Side-chain chemistry of a nanobody against MJ1413

The UPF0145 protein MJ1413 of Methanocaldococcus jannaschii presents a largely helical site where acidic, basic and hydrophobic side chains lie close together. A binder has to cover such a surface while compensating the polar groups that it cuts off from water. All structures and binding effects described here come from computation, not from measurement.

Target sequence: MGGMITTTTPYIEGKKIIKYLGFVHGVASVYVTVKYYEDVKDAYERALRESEDTALIRMVDNAKKLGANAIIGINSNYAMVGEKGDMIMVGIYGTAVVVEEDG

Starting nanobody sequence: QVQLVESGGGMVQPGGSLRLSCAASGFTFQDYSMSWVRRAPGKGPEWVSYISSAGGDTIYADSVKGRFTISRDNAKNTLYLQMNSLKPEDTALYYCARSYRTGWEYDHWGQGTQVTVSS

Co-folded model of the target and the binder:
């Protein structure tokens, strides 16, 4: 659908890597805002999702600029930051590559 | 049940402008980040723009930077795409898409609204 294959694995079954384009990442941070009547757990999960979505899109945009059609070895790091520990920061990274059908 | 309904497409001359709207229902719109995706004739889907759930972060494909502006009105459950300085290569079916937390697939989108840019 988006044309970019994303995976946490170092390869994609049925594809071969024909070009390594380098390290790519995306970073995002979001304040955790607890709505009235909301379970605090739900507020944290929502903020995490938003941070991950934004970071992921940033990483993919960066990979497209390098000419990639796939990102392998994706991993993420999370931190609670801010004076009150009320901001989630997410870094998502991987290796941008060009793949084609194997065989 | 989640529904996304795109509107505002049409025919314009190169250099013209259009504003697309996407009416959302059946979910808590303000909790989801959203994207616009387009499909040109004979081509696969192309991501156009992204906006975070609160609207604080926007990201654009290089092909549309400086010409398109994504926005949202969470009180009206509506997503927008302002398209200026339209080019023939912007001709496509435009979809409003709700972001999926894992992977690249969107978990819901509408039927799309056609944008045609020609002399």
């Amino acid at each position: 659908m988006g044309g970019m294959i994303t995976t946490t694995t170092p390869y994609i079954e049925g594809k071969k890597i024909i070009k390594y384009l380098g390290f790519v990442h995306g970073v995002a941070s979001v304040y955790v805002t607890v709505k009235y009547y909301e379970d605090v757990k739900d507020a944290y999960e929502r903020a995490l999702r938003e941070s991950e979505d934004t970071a992921l899109i940033r990483m993919v945009d960066n990979a497209k600029k390098l000419g990639a059609n796939a990102i392998i070895g994706i991993n993420s790091n999370y931190a609670m930051v801010g004076e009150k520990g009320d901001m989630i920061m997410v870094g998502i990274y991987g290796t941008a590559v060009v793949v084609e059908e194997d065989g | 049940q989640v529904q996304l309904v795109e509107s505002g497409g049409g025919m314009v001359q190169p250099g013209g402008s259009l504003r697309l709207s996407c009416a959302a229902s059946g979910f808590t719109f303000q909790d989801y980040s959203m994207s616009w995706v387009r499909r040109a004739p004979g081509k696969g889907p192309e991501w156009v723009s992204y906006i975070s759930s609160a609207g604080g972060d926007t990201i654009y494909a290089d092909s549309v930077k400086g010409r398109f502006t994504i926005s949202r009105d969470n009180a009206k459950n509506t997503l927008y795409l302002q398209m200026n300085s339209l080019k023939p290569e912007d001709t496509a079916l435009y979809y409003c898409a709700r972001s999926y937390r894992t992977g690249w697939e969107y978990d819901h989108w509408g039927q799309g609204t056609q944008v045609t840019v020609s002399s």

Numbering is sequential along each chain and follows no antibody scheme. Each design makes changes to the template, the best binder so far, which at first is the starting nanobody.

Problem 1. The binder's S52, in CDR2, hydrogen-bonds to target E50. Its W104, in CDR3, hydrogen-bonds to target T6 and lies against L56, I57 and V60. Is binding enhanced by S52R with W104H?

Solution. No, predicted binding is diminished, and the nanobody cannot be placed reliably. Arginine might seem a natural partner for E50, but it may be too bulky here, while histidine offers less hydrophobic surface than tryptophan. Either change could be responsible.

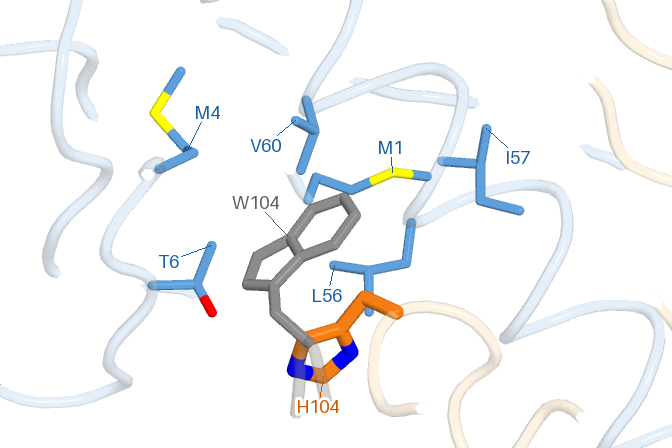
W104H, with the old side chain gray, the new one orange, and target residues including T6, L56, I57 and V60 blue. Each close-up shows one of several predicted models, with close polar atoms joined by dashes; a bond that most other predictions lack is treated as absent in the text.

Problem 2. The binder's Y50, in CDR2, rests on target D53, T54 and I57 and hydrogen-bonds to both the side chain and backbone of T54. Binder W104 covers the hydrophobic patch around target V60. Evaluate the effect of Y50N with W104N on affinity.

Solution. Predicted affinity decreases, and no dependable binding mode emerges. Two small amides probably cannot cover what the two aromatic side chains do.

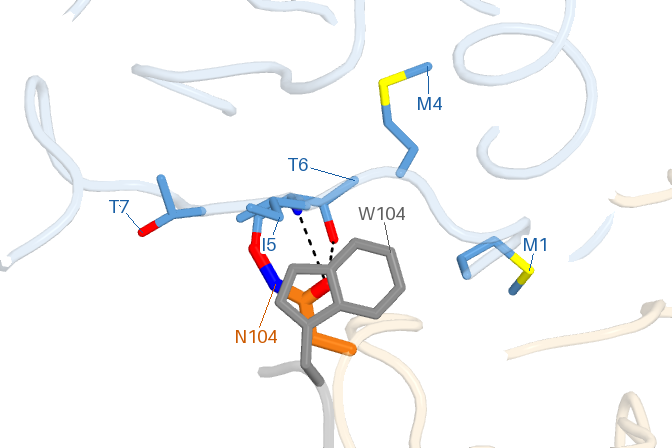
W104N, with the old binder laid onto the new pose, near target M1, M4, I5, T6 and T7.

Problem 3. The binder's Y32, in CDR1, grazes target R49, while its I59, in CDR2, leans on target I57 and R58. Does Y32K with I59D favour binding or disfavour it?

Solution. The pair is predicted to disfavour it, leaving the binder's position uncertain. A carboxylate beside hydrophobic I57 could be costly, though Y32K may also contribute.

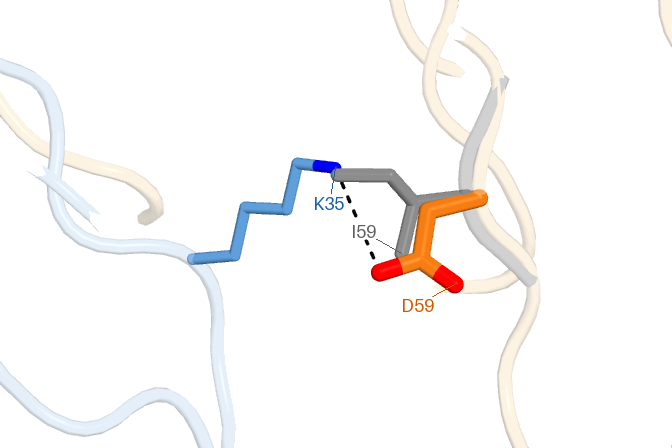
I59D, with the old binder superimposed on the new pose and target K35 drawn.

Problem 4. In CDR3, S99 only brushes target D53, and W104 meets target T6, L56, I57 and V60. If S99L and W104Y were the only differences from the template, would binding remain the same?

Solution. No, it is predicted to increase, and this design becomes the template. Y104 lies against target M4, L56 and V60, while L99 makes no consistent contact. Tryptophan's hydrogen bond to T6 thus seems dispensable, although neither change can be credited alone.

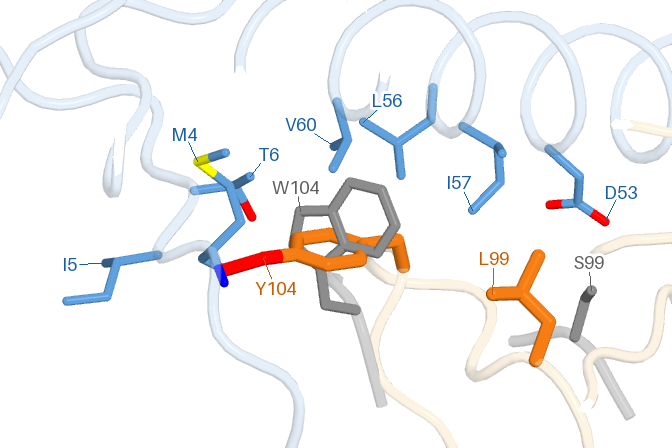
W104Y and S99L among target residues including M4, D53, L56 and V60.

Problem 5. Binder S52 sits against target E50 and hydrogen-bonds to it. Is binding enhanced by the S52N variant?

Solution. No, modelled binding is greatly diminished, with no trustworthy placement. Asparagine can also donate hydrogen bonds, so the likely difficulty is fitting a larger group into serine's space.

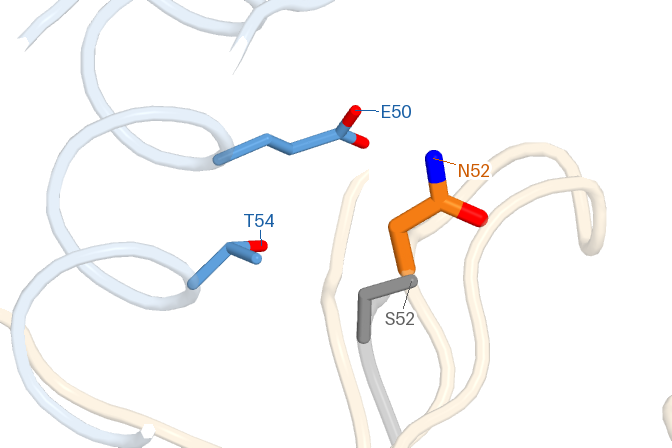
S52N beside target E50 and T54.

Problem 6. Binder Y50 hydrogen-bonds to target T54, and binder Y104 covers target M4, L56 and V60. Evaluate the effect of Y50H with Y104W on affinity.

Solution. Computed affinity decreases sharply, and the complex is poorly defined. Tryptophan at 104 is compatible with the starting interface, so suspicion falls mainly on H50, which lacks the reach of tyrosine's hydroxyl. This design does not separate the two effects.

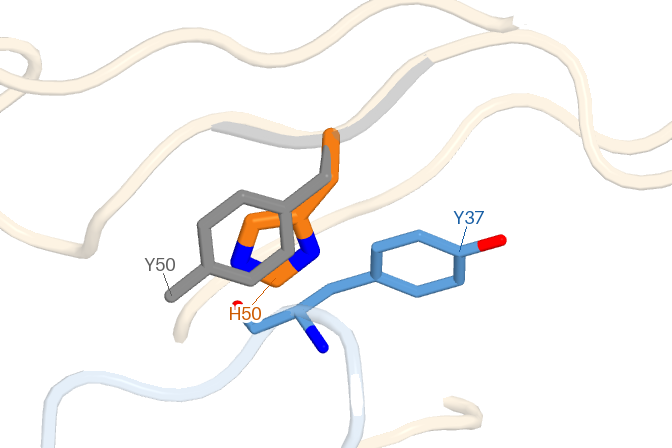
Y50H, with the old binder laid onto the new pose and target Y37 drawn.

Problem 7. The binder's Q30, in CDR1, makes only glancing contact with K35 in a target loop. Does Q30W favour binding or disfavour it?

Solution. Neither, it seems: predicted binding is about the same, and the template keeps Q30. W30 rests on K35, and binder D31 gains a salt bridge with target R46. Added contacts need not bring a net benefit, and here they do not explain the result.

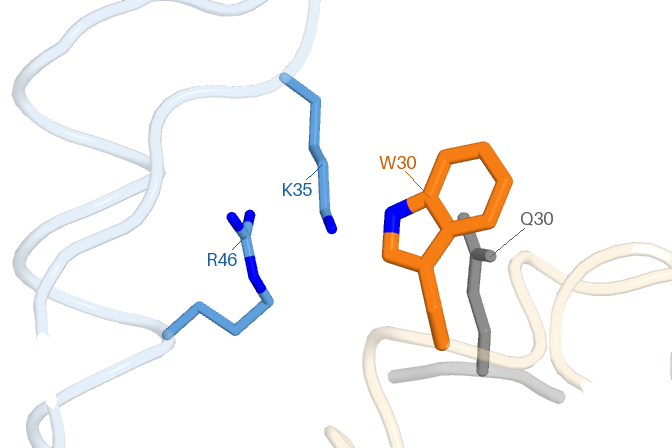
Q30W with target K35 and R46.

Problem 8. Binder Q30 again lies just within reach of target K35. If Q30D were the only difference from the template, would binding remain the same?

Solution. No, it is expected to increase, and D30 joins the template. It forms a salt bridge with K35, and a close approach between like charges, binder D57 and target E50, disappears. Since tryptophan makes no discernible difference here, complementary charge probably matters more than contact area.

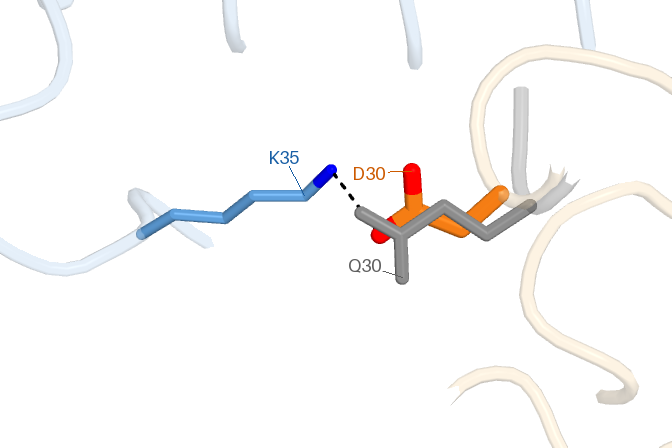
Q30D beside target K35.

Problem 9. The hydroxyl of binder S52 still hydrogen-bonds to target E50. Is binding enhanced by the S52E variant?

Solution. No, predicted binding is severely diminished, and no convincing pose is found. Glutamate would bring negative charge up to E50. Yet designs with positive, neutral and negative replacements all lose ground, which suggests size as the shared problem.

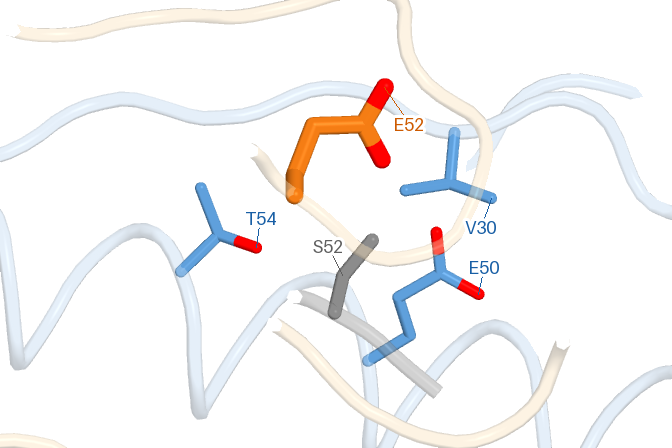
S52E with target V30, E50 and T54.

Problem 10. In CDR2, Y50 spans target D53, T54 and I57, and the backbone of A54 hydrogen-bonds to target E50. Evaluate the effect of Y50R with A54N on affinity.

Solution. Affinity is predicted to fall steeply, and the new contacts cannot be assigned. Flexible, charged arginine is probably a poor substitute for the tyrosine ring, but A54N may share the blame.

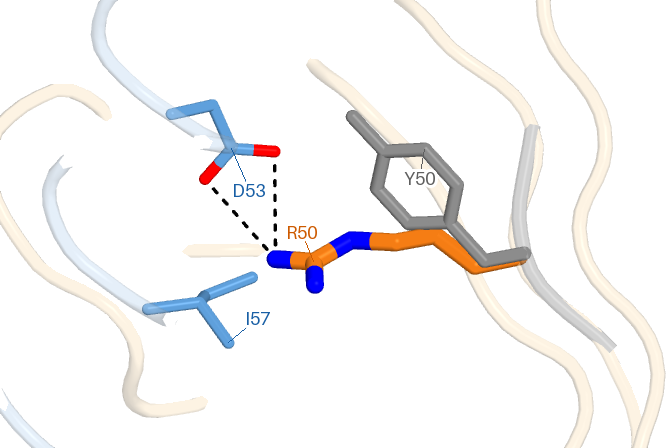
Y50R, with the old binder superimposed on the new pose, near target D53 and I57.

Problem 11. Binder A54 reaches target E50 through its backbone, and binder Y104 lies on target I57 and V60 in the current template. Does A54T with Y104I favour binding or disfavour it?

Solution. The pair favours it in the prediction, and both changes enter the template. Binder T54 keeps the backbone bond, adds a side-chain hydrogen bond to E50 and nestles against it. I104 contacts target L56, I57 and V60, while framework D62 gains a salt bridge with target K65. A hydroxyl suits a carboxylate and an aliphatic side chain suits an aliphatic patch, so either change or both may help.

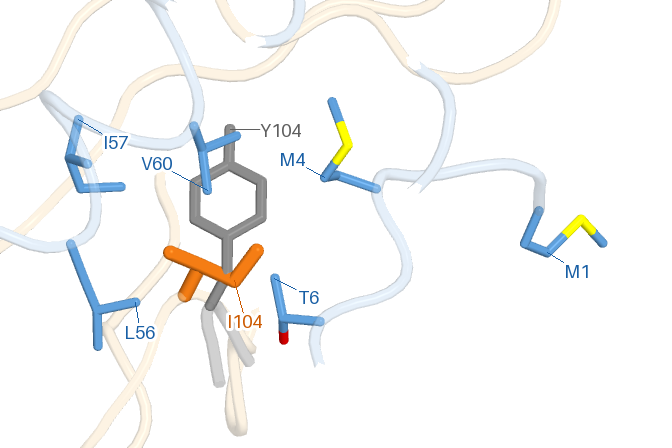
Y104I among target residues including L56, I57 and V60.

Problem 12. The binder's D57, in CDR2, touches target T54 and forms a salt bridge with target R58. Its G103, in CDR3, skims target L56. If D57F and G103I were the only differences from the template, would binding remain the same?

Solution. No, it is predicted to decrease. F57 touches target V30, E50, T54 and R58 but cannot form the salt bridge, and binder T54 loses its backbone bond to E50. I103 still scarcely reaches L56. The lost polar interactions may outweigh the added packing, or the loop may need glycine.

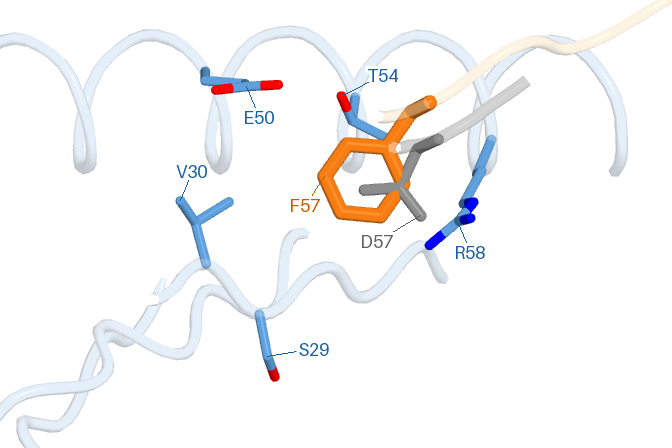
D57F with target S29, V30, E50, T54 and R58.

Problem 13. Binder Y50 hydrogen-bonds to target T54, and binder D57 pairs with target R58. Is binding enhanced by Y50R with D57Q?

Solution. No, computed binding is much diminished, without a credible bound arrangement. Giving up both the tyrosine and the charge that complements R58 is a plausible cause, though their shares are unknown.

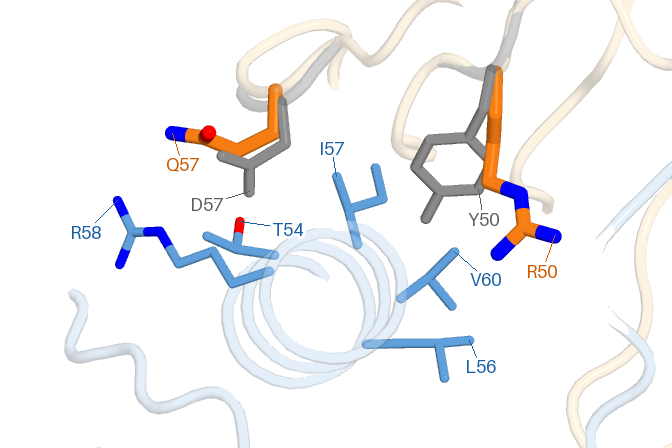
Y50R and D57Q, with the old binder laid onto the new pose, near target T54, L56, I57, R58 and V60.

Problem 14. Binder G103 has only marginal contact with target L56. Evaluate the effect of G103E on affinity.

Solution. Predicted affinity decreases greatly. E103 merely grazes target T6, binder I104 loses contact with target I57, and binder D62 loses its salt bridge. Binder D57 also comes near the like-charged target E50. As may be true of isoleucine, a side chain here seems to disturb the fit while adding little itself.

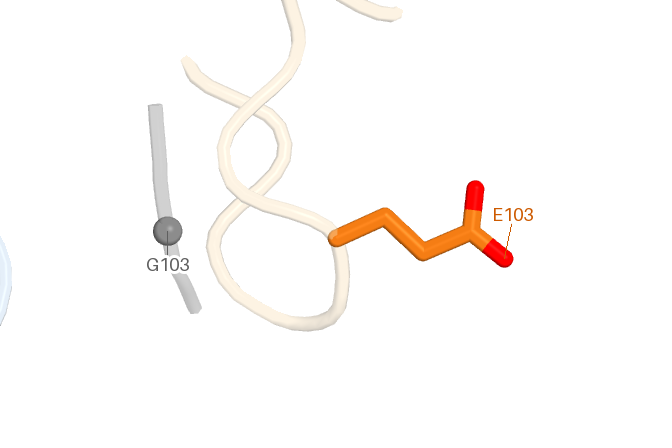
G103E, with the old binder laid onto the new pose and no target residue close enough to draw.

The best design overall is that of Problem 11, carrying Q30D, A54T, S99L and W104I relative to the start. It is predicted to bind far better than the starting nanobody, with moderate confidence in the modelled interface.

Final sequence: QVQLVESGGGMVQPGGSLRLSCAASGFTFDDYSMSWVRRAPGKGPEWVSYISSTGGDTIYADSVKGRFTISRDNAKNTLYLQMNSLKPEDTALYYCARLYRTGIEYDHWGQGTQVTVSS

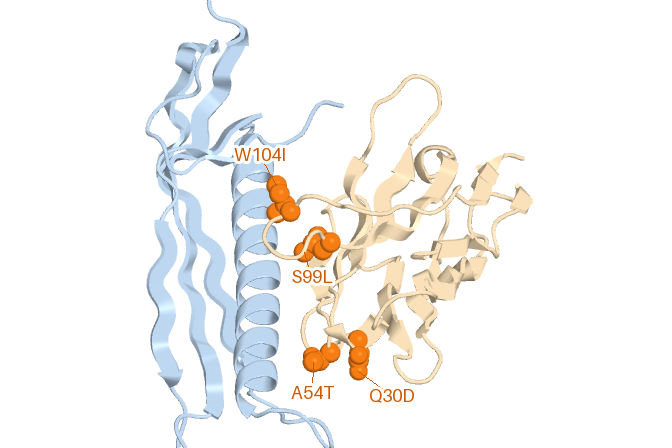
The final complex, with the target pale blue, the binder pale orange and the side chains that differ from the start as orange spheres.

The predictions favour a binder whose CDR2 closely fits the target helix: tyrosine at 50 for packing and hydrogen bonds, small hydroxyl side chains at 52 and 54 for target E50, and isoleucine at 59 against target I57. In CDR3 they favour glycine at 103 and a hydrophobic residue such as isoleucine at 104, over target L56, I57 and V60. Acidic residues at binder positions 30, 57 and 62 complement target K35, R58 and K65, respectively.

Single changes support the preferences at 30, 52 and 103, while the rest depend on paired changes or modelled contacts. On that evidence, the predictions argue against enlarging binder S52 or G103, replacing Y50, removing the charge of D57, or setting small polar groups against the target's hydrophobic patch.